We started with a 69-residue minibinder modelled against a CASTOR ACT domain-containing protein. It sat with one strand paired along the edge of the target's sheet and its long helix lying against a target helix. Every structure and effect here was computed, and none was measured.

The target sequence: MKLKVITNDLSVCKVSDINDIKLNSSFYFIGKTDQEISLVCDTKDVPSTTLAREDHWKGFRIEEGELDFSLIGILSKITGILAENKIGIFAISTFNTDYVLVKKENFNRALEVLEKSGYEILN

The starting design: GPPFSIFLAQPERFPDRGLLPPPTLFVSFDPDLAAPDEAGRVRREFLRELEEAQARHRRAWRRFLRALQ

The two are predicted to dock like this:
Amino acid sequence: MKLKVITNDLSVCKVSDINDIKLNSSFYFIGKTDQEISLVCDTKDVPSTTLAREDHWKGFRIEEGELDFSLIGILSKITGILAENKIGIFAISTFNTDYVLVKKENFNRALEVLEKSGYEILN
Amino acid sequence: GPPFSIFLAQPERFPDRGLLPPPTLFVSFDPDLAAPDEAGRVRREFLRELEEAQARHRRAWRRFLRALQ
């Protein structure tokens, strides 16, 4: 299984107003619930007003955007390997693929652990 | 904050006469927020809840895709 490195430096944020988000930017995820508005975006695109922000995230995605939704546990296998190695994660599962983010300080170690587990890393 | 969070986020409102796509699954796990004597239990609980949430999410997508056929 191939994992594609995301080149962006990413931030994970909590925002108070969805209208503060730069919707014309090239890369973001917005999660709105009854409790929060969560934003993942390129660090350069973080709104000037956030309730909280965590910079210095790096990530990768499953390279093949498979539509076979009978494949259960792909994300949990990857995150389980990282969790067993005490690497914190933030992950987003979309229609096409899963995105996995880790703190930048853990990124090289995360890729090394996954590569040793049989994943191919595409830069 | 809690050591892990698993939630589904979906558009505020879609046209209610069409099919709604399933929400996006968001996951976080921070091993440093678990108490040291509970770290293993919290990690196992996280992985169990993640597999359950992912299974529900995949079933929702399968139902949606069948409805499109």

On the pairing strand, binder Leu25, Val27 and Phe29 made backbone hydrogen bonds to target Ser93, Ala91 and Ile89, respectively. The binder's helix ran from Arg43, beside target Ala83 and Glu84, to Trp61 and Leu65, against target Phe69 and Phe95. Each design was built on the best one so far, which I'll call the current lead.

Our first mutation, L25Y, was likely a major setback. Binder Leu25 had rested against target Ser93 as well as pairing with its backbone. The tyrosine design could not be placed reliably, so we can only infer that a large aromatic ring fitted this spot poorly.

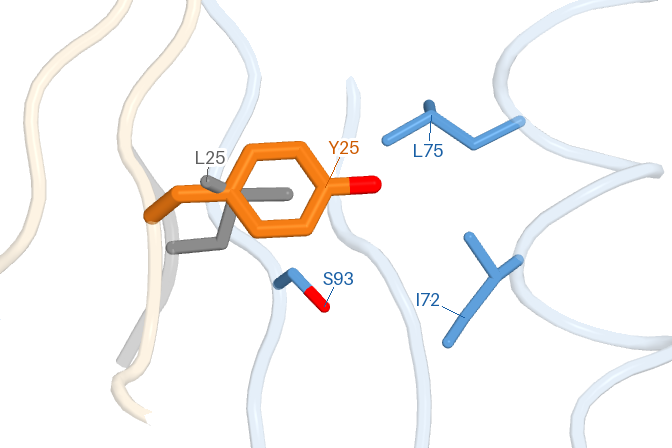
L25Y beside target Ile72, Leu75 and Ser93, with the old side chain gray, the new one orange and target residues blue. Dashes in these pictures mark polar contacts in a single prediction; some don't hold up in repeat predictions, and the text doesn't count them.

Following L50F, the target was expected to be bound less well than by the current lead. Leu50, on the binder's helix, had leaned on target Ser76. Phenylalanine gave no dependable complex, perhaps because its rigid ring needed more room than the two helices left.

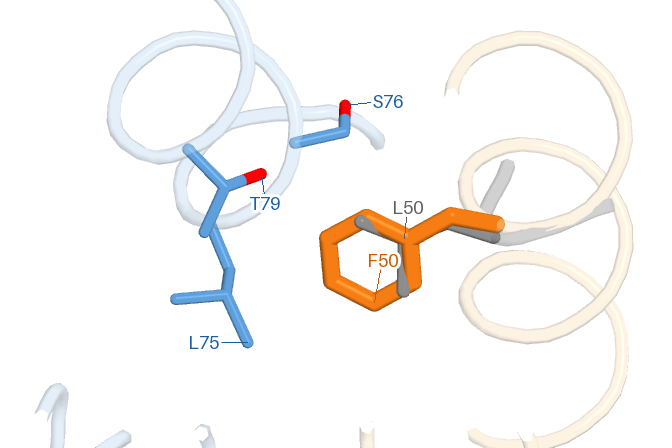
L50F with target Leu75, Ser76 and Thr79.

Against the current lead, T24V+R59E was predicted to leave binding about unchanged. At binder position 24, valine only grazed target Ile92 and Ser93, as the similarly shaped threonine had. Position 59 made no lasting contact with either charge. We kept the starting design.

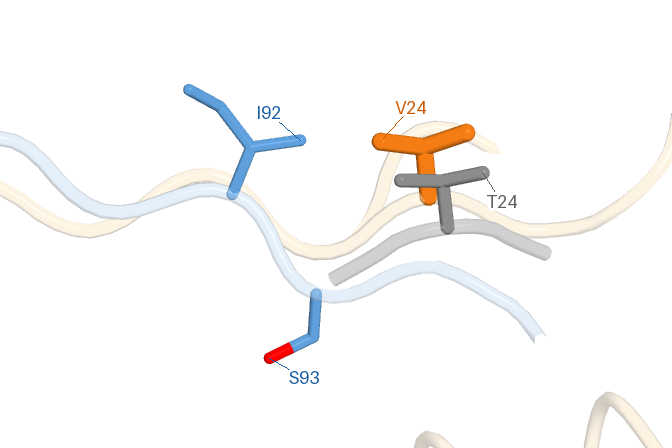
T24V with target Ile92 and Ser93.

For E51D, the prediction was a gain of affinity. Binder Glu51 had hardly met target Ser76, whereas aspartate, one carbon shorter, hydrogen-bonded to it. Along the same helix, Leu47 now met target Ser76, Leu50 met target Leu75, and Gln54 bonded to target Asp98. The shorter side chain may have let the helices settle together. E51D was carried forward.

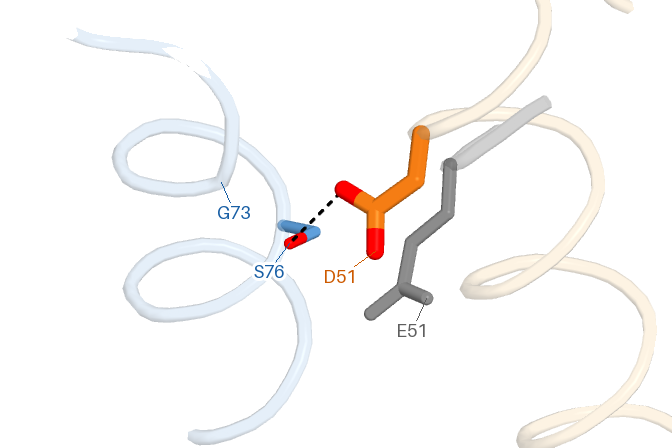
E51D with target Gly73 and Ser76.

The F26M design's modelled affinity seemed about the same as the current lead's. Binder Phe26 had spread across target Phe29, Gly31, Phe90 and Ile92, and methionine kept only Gly31. The contacts don't explain why that cost so little, though methionine is also hydrophobic. Phenylalanine stayed.

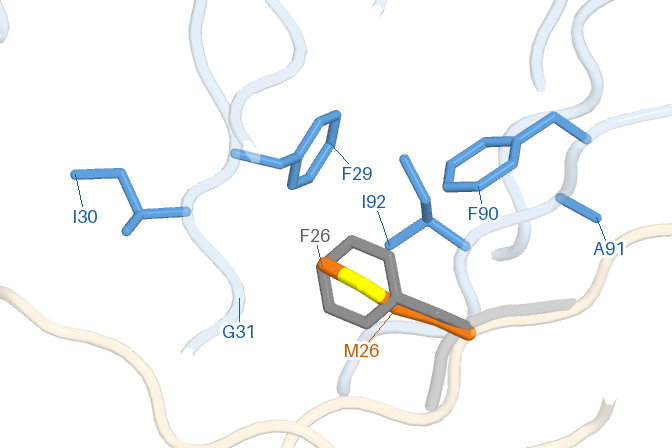
F26M with target Phe29, Gly31, Phe90 and Ile92.

Q54G was likely a step backward. Binder Gln54 had lain against target Leu75 while hydrogen-bonding to Ser93 and Asp98. With glycine, the binder's placement became uncertain. Glycine has no side chain to make those bonds and tends to loosen helices, and either could have mattered.

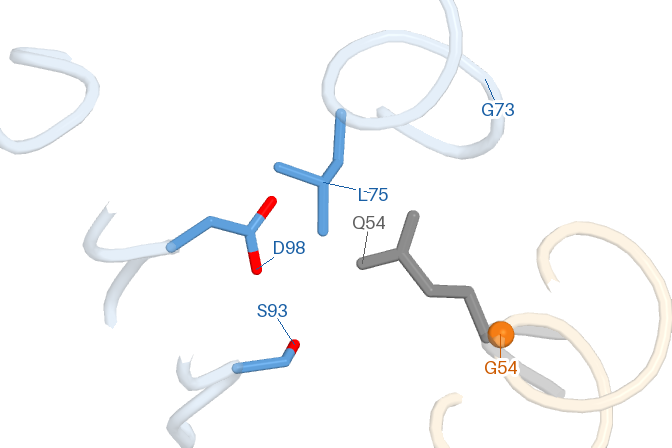
Q54G laid onto the earlier design's pose, with target Leu75, Ser93 and Asp98.

After F7R, the target was predicted to be held more tightly than by the current lead. Binder Phe7 had rested on target Thr33, while arginine merely brushed Glu36. Elsewhere, binder His57 gained contact with target Thr94, and binder Arg62 lost its packing and hydrogen bond with target Phe69. Those changes offer no clear explanation, though a polar residue may suit these polar neighbors. F7R joined E51D in the current lead.

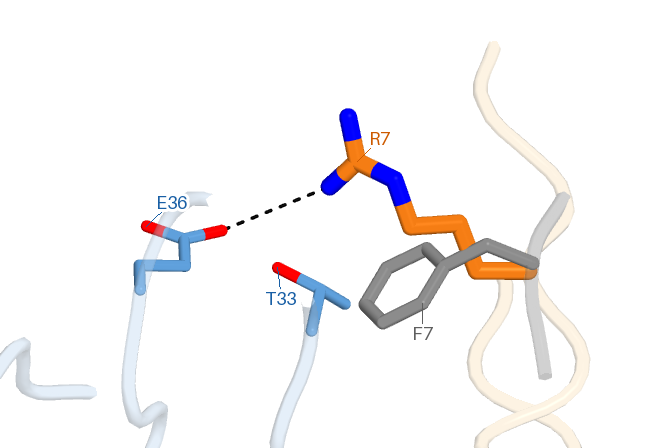
F7R with target Thr33 and Glu36.

F29L+F46Q was computed to make a far poorer binder. Binder Phe29 had nestled against target Ala83 and Ile89, and binder Phe46 against target Thr79. Without the two rings, no trustworthy arrangement emerged. Lost hydrophobic packing is a plausible cause, but we can't divide the blame.

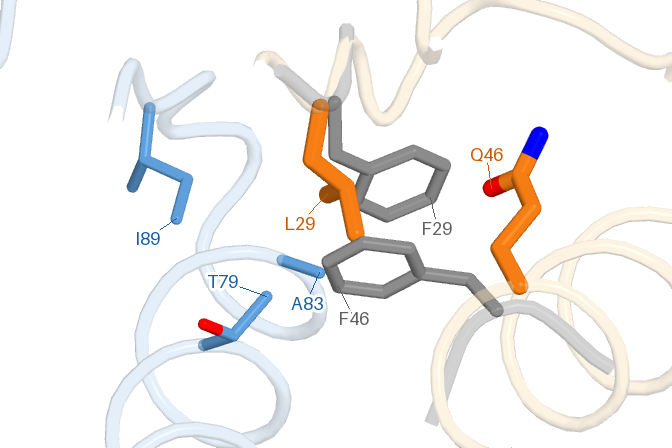
F29L+F46Q with target Thr79, Ala83 and Ile89.

For R7E+S28A, the predicted outcome was essentially no change in affinity. Binder Glu7 touched and hydrogen-bonded to target Thr33 but sat near the like charge of Glu36. Binder Ala28, like serine, only skimmed target Ile89 and Phe90. Meanwhile, binder Phe14 reached target Ile18 and Ile30, and binder Arg17 reached target Leu23. These additions brought no net benefit, and neither mutation was kept.

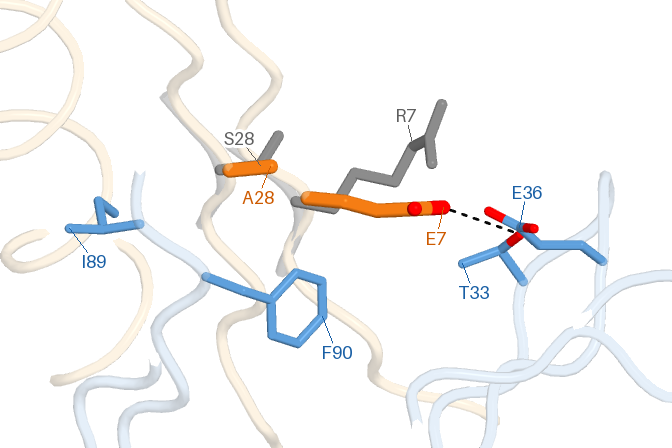
R7E+S28A with target Thr33, Glu36, Ile89 and Phe90.

The computed affinity of D16E+S28A appeared lower than the current lead's. Binder position 16, in a loop, had no persistent target contact before or after, and position 28 still just skimmed target Ile89 and Phe90. Binder Gln10 even gained a backbone hydrogen bond with target Lys32, so the contacts leave this loss unexplained.

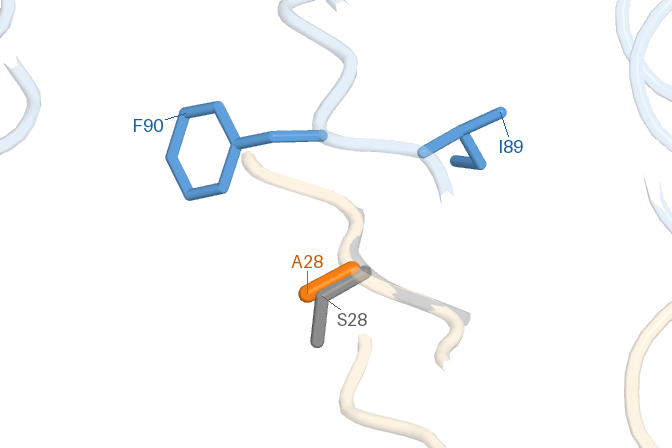
S28A with target Ile89 and Phe90.

F29R was likely a severe setback. The binder's arginine kept the backbone bond to target Ile89 and the contact with Ala83, but no longer packed against Ile89. Binder Gln54 also lost its bond to target Asp98. This nonpolar patch seemed to favor a ring over a charge, which would also fit the earlier design with leucine here.

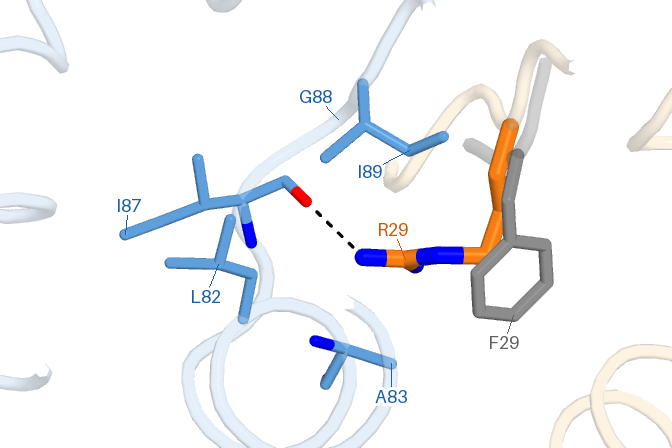
F29R with target Ala83, Ile87, Gly88 and Ile89.

Following D51P+R58H, the target was expected to be bound far more weakly. Binder Pro51 lost aspartate's hydrogen bond to target Ser76. Binder Arg58 had bonded to the backbone of target Leu71, whereas histidine leaned on Ile72. Binder Gln54 also met Ile72, giving up its bonds to target Ser93 and Asp98, and binder Leu47 left target Ser76. Proline may have distorted the helix, though neither mutation was tested alone.

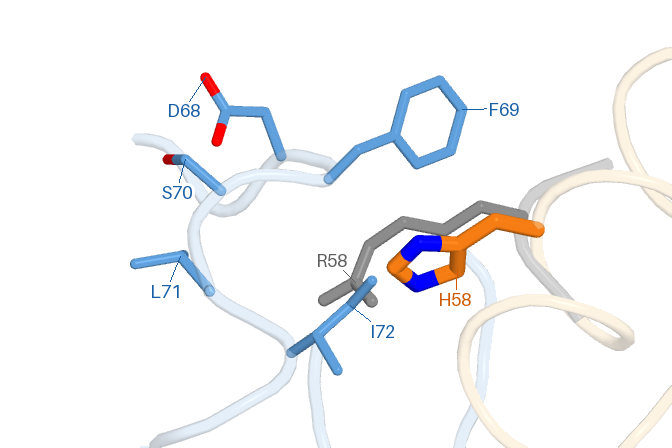
R58H with target Phe69, Leu71 and Ile72.

Against the current lead, V27M+R58Y was predicted to give a much poorer binder. Binder Val27 had paired with and rested on target Ala91, and binder Arg58 had bonded to the backbone of target Leu71. The new design had no reliable docked position. Methionine favors strands less than valine does, and tyrosine lacks arginine's flexible, charged tip, so either might have contributed.

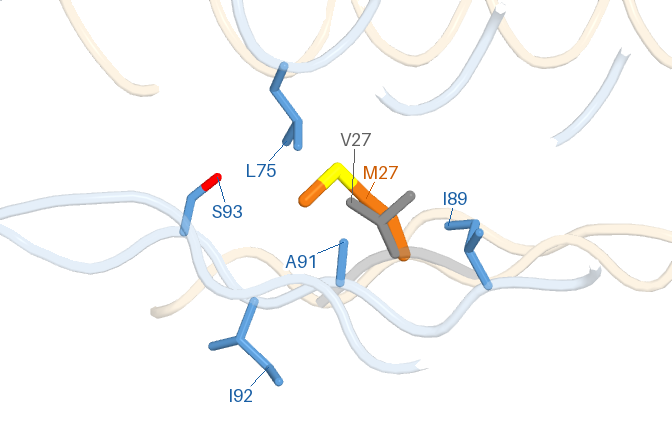
V27M with target Leu75, Ile89 and Ala91.

For L25S+W61V, the prediction was a large loss of affinity. Binder Ser25 kept the backbone bond to target Ser93 but lost the packing, while Val61 still touched target Phe95, as tryptophan had. Binder Pro22, Ser28 and Leu50 gained contacts, and Phe46 and His57 lost theirs with target Thr79 and Thr94. Both new side chains were smaller, so together they probably buried less hydrophobic surface.

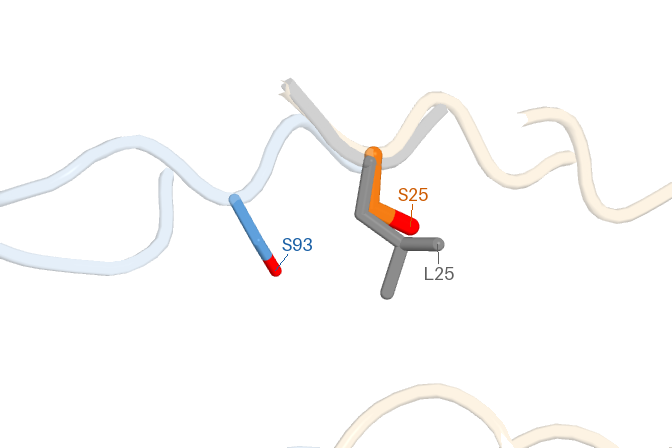
L25S with target Ser93.

The modelled affinity of P21L+T24V came out far higher than the current lead's. Binder Pro21 had made no sustained contact, but leucine settled onto target Ile30, and Val24 lightly touched Ile30 as well as Ile92 and Ser93. Binder Glu12 and Phe14 gained packing with target Lys32 and Ile18, and binder Arg17 bonded to target Asn19. Since T24V had been neutral alongside R59E, leucine's hydrophobic contact looks the likelier cause, though it was never isolated. Both mutations were carried forward.

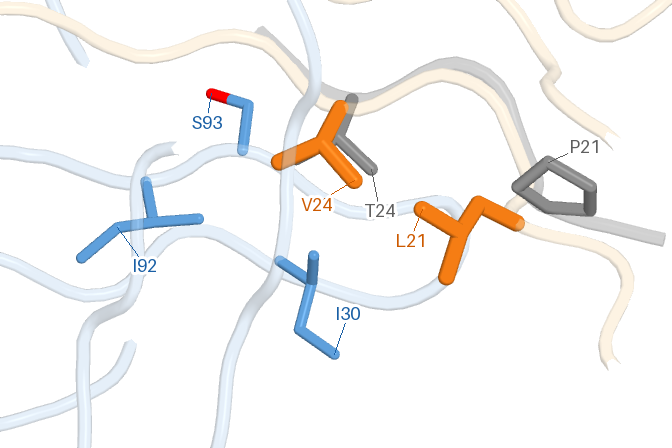
P21L+T24V with target Ile30, Ile92 and Ser93.

R7E was likely a wash. In the current lead, binder Arg7 formed a salt bridge with target Glu36, and glutamate put a like charge there instead. That this mattered so little suggests the earlier gain came from exchanging phenylalanine for a polar residue, whatever its charge. Arginine stayed.

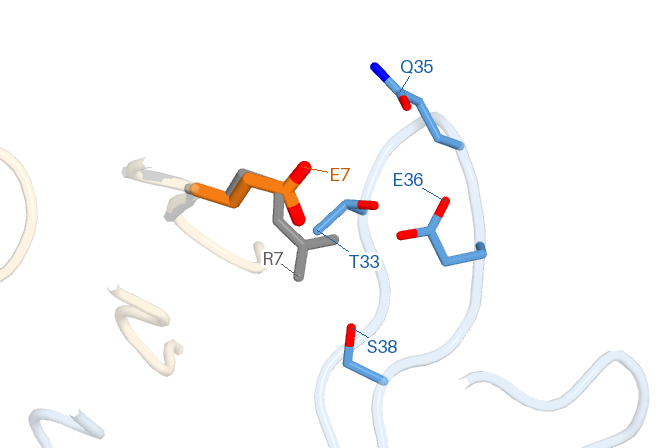
R7E with target Thr33, Gln35, Glu36 and Ser38.

The best design overall was therefore F7R+P21L+T24V+E51D. Its interface was modelled with confidence, and it was predicted to bind far better than the start.

Its sequence: GPPFSIRLAQPERFPDRGLLLPPVLFVSFDPDLAAPDEAGRVRREFLRELDEAQARHRRAWRRFLRALQ

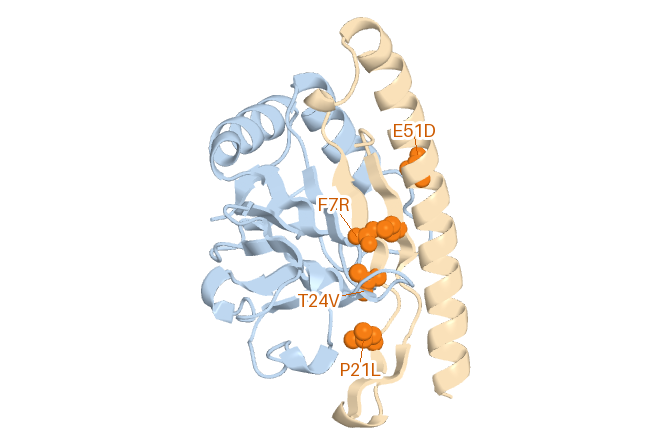
The whole final complex, with the target pale blue, the binder pale orange and side chains that differ from the start as orange spheres.

So what did this target want? The predictions favored a binder strand paired with target Ile89, Ala91 and Ser93 and carrying hydrophobic side chains: leucine at 25, valine at 27 and phenylalanine at 29, with phenylalanine or methionine at 26. They also favored binder Leu21 and Val24 together, extending the nonpolar cover to target Ile30.

On the binder's helix, they favored leucine at 50, a short hydrogen-bonding Asp51 facing target Ser76, and Gln54 bridging target Ser93 and Asp98. Binder Phe46 lay on target Thr79, while Arg58 and Trp61 held the target's loops around Phe69 and Phe95, though those three were changed only in paired mutations. Binder position 7 did better with either charge than with phenylalanine.

The predictions argued against aromatic bulk at binder positions 25 and 50, arginine at 29 and glycine at 54. With less certainty about the cause, they also argued against proline within the helix and against shrinking Leu25 and Trp61 together.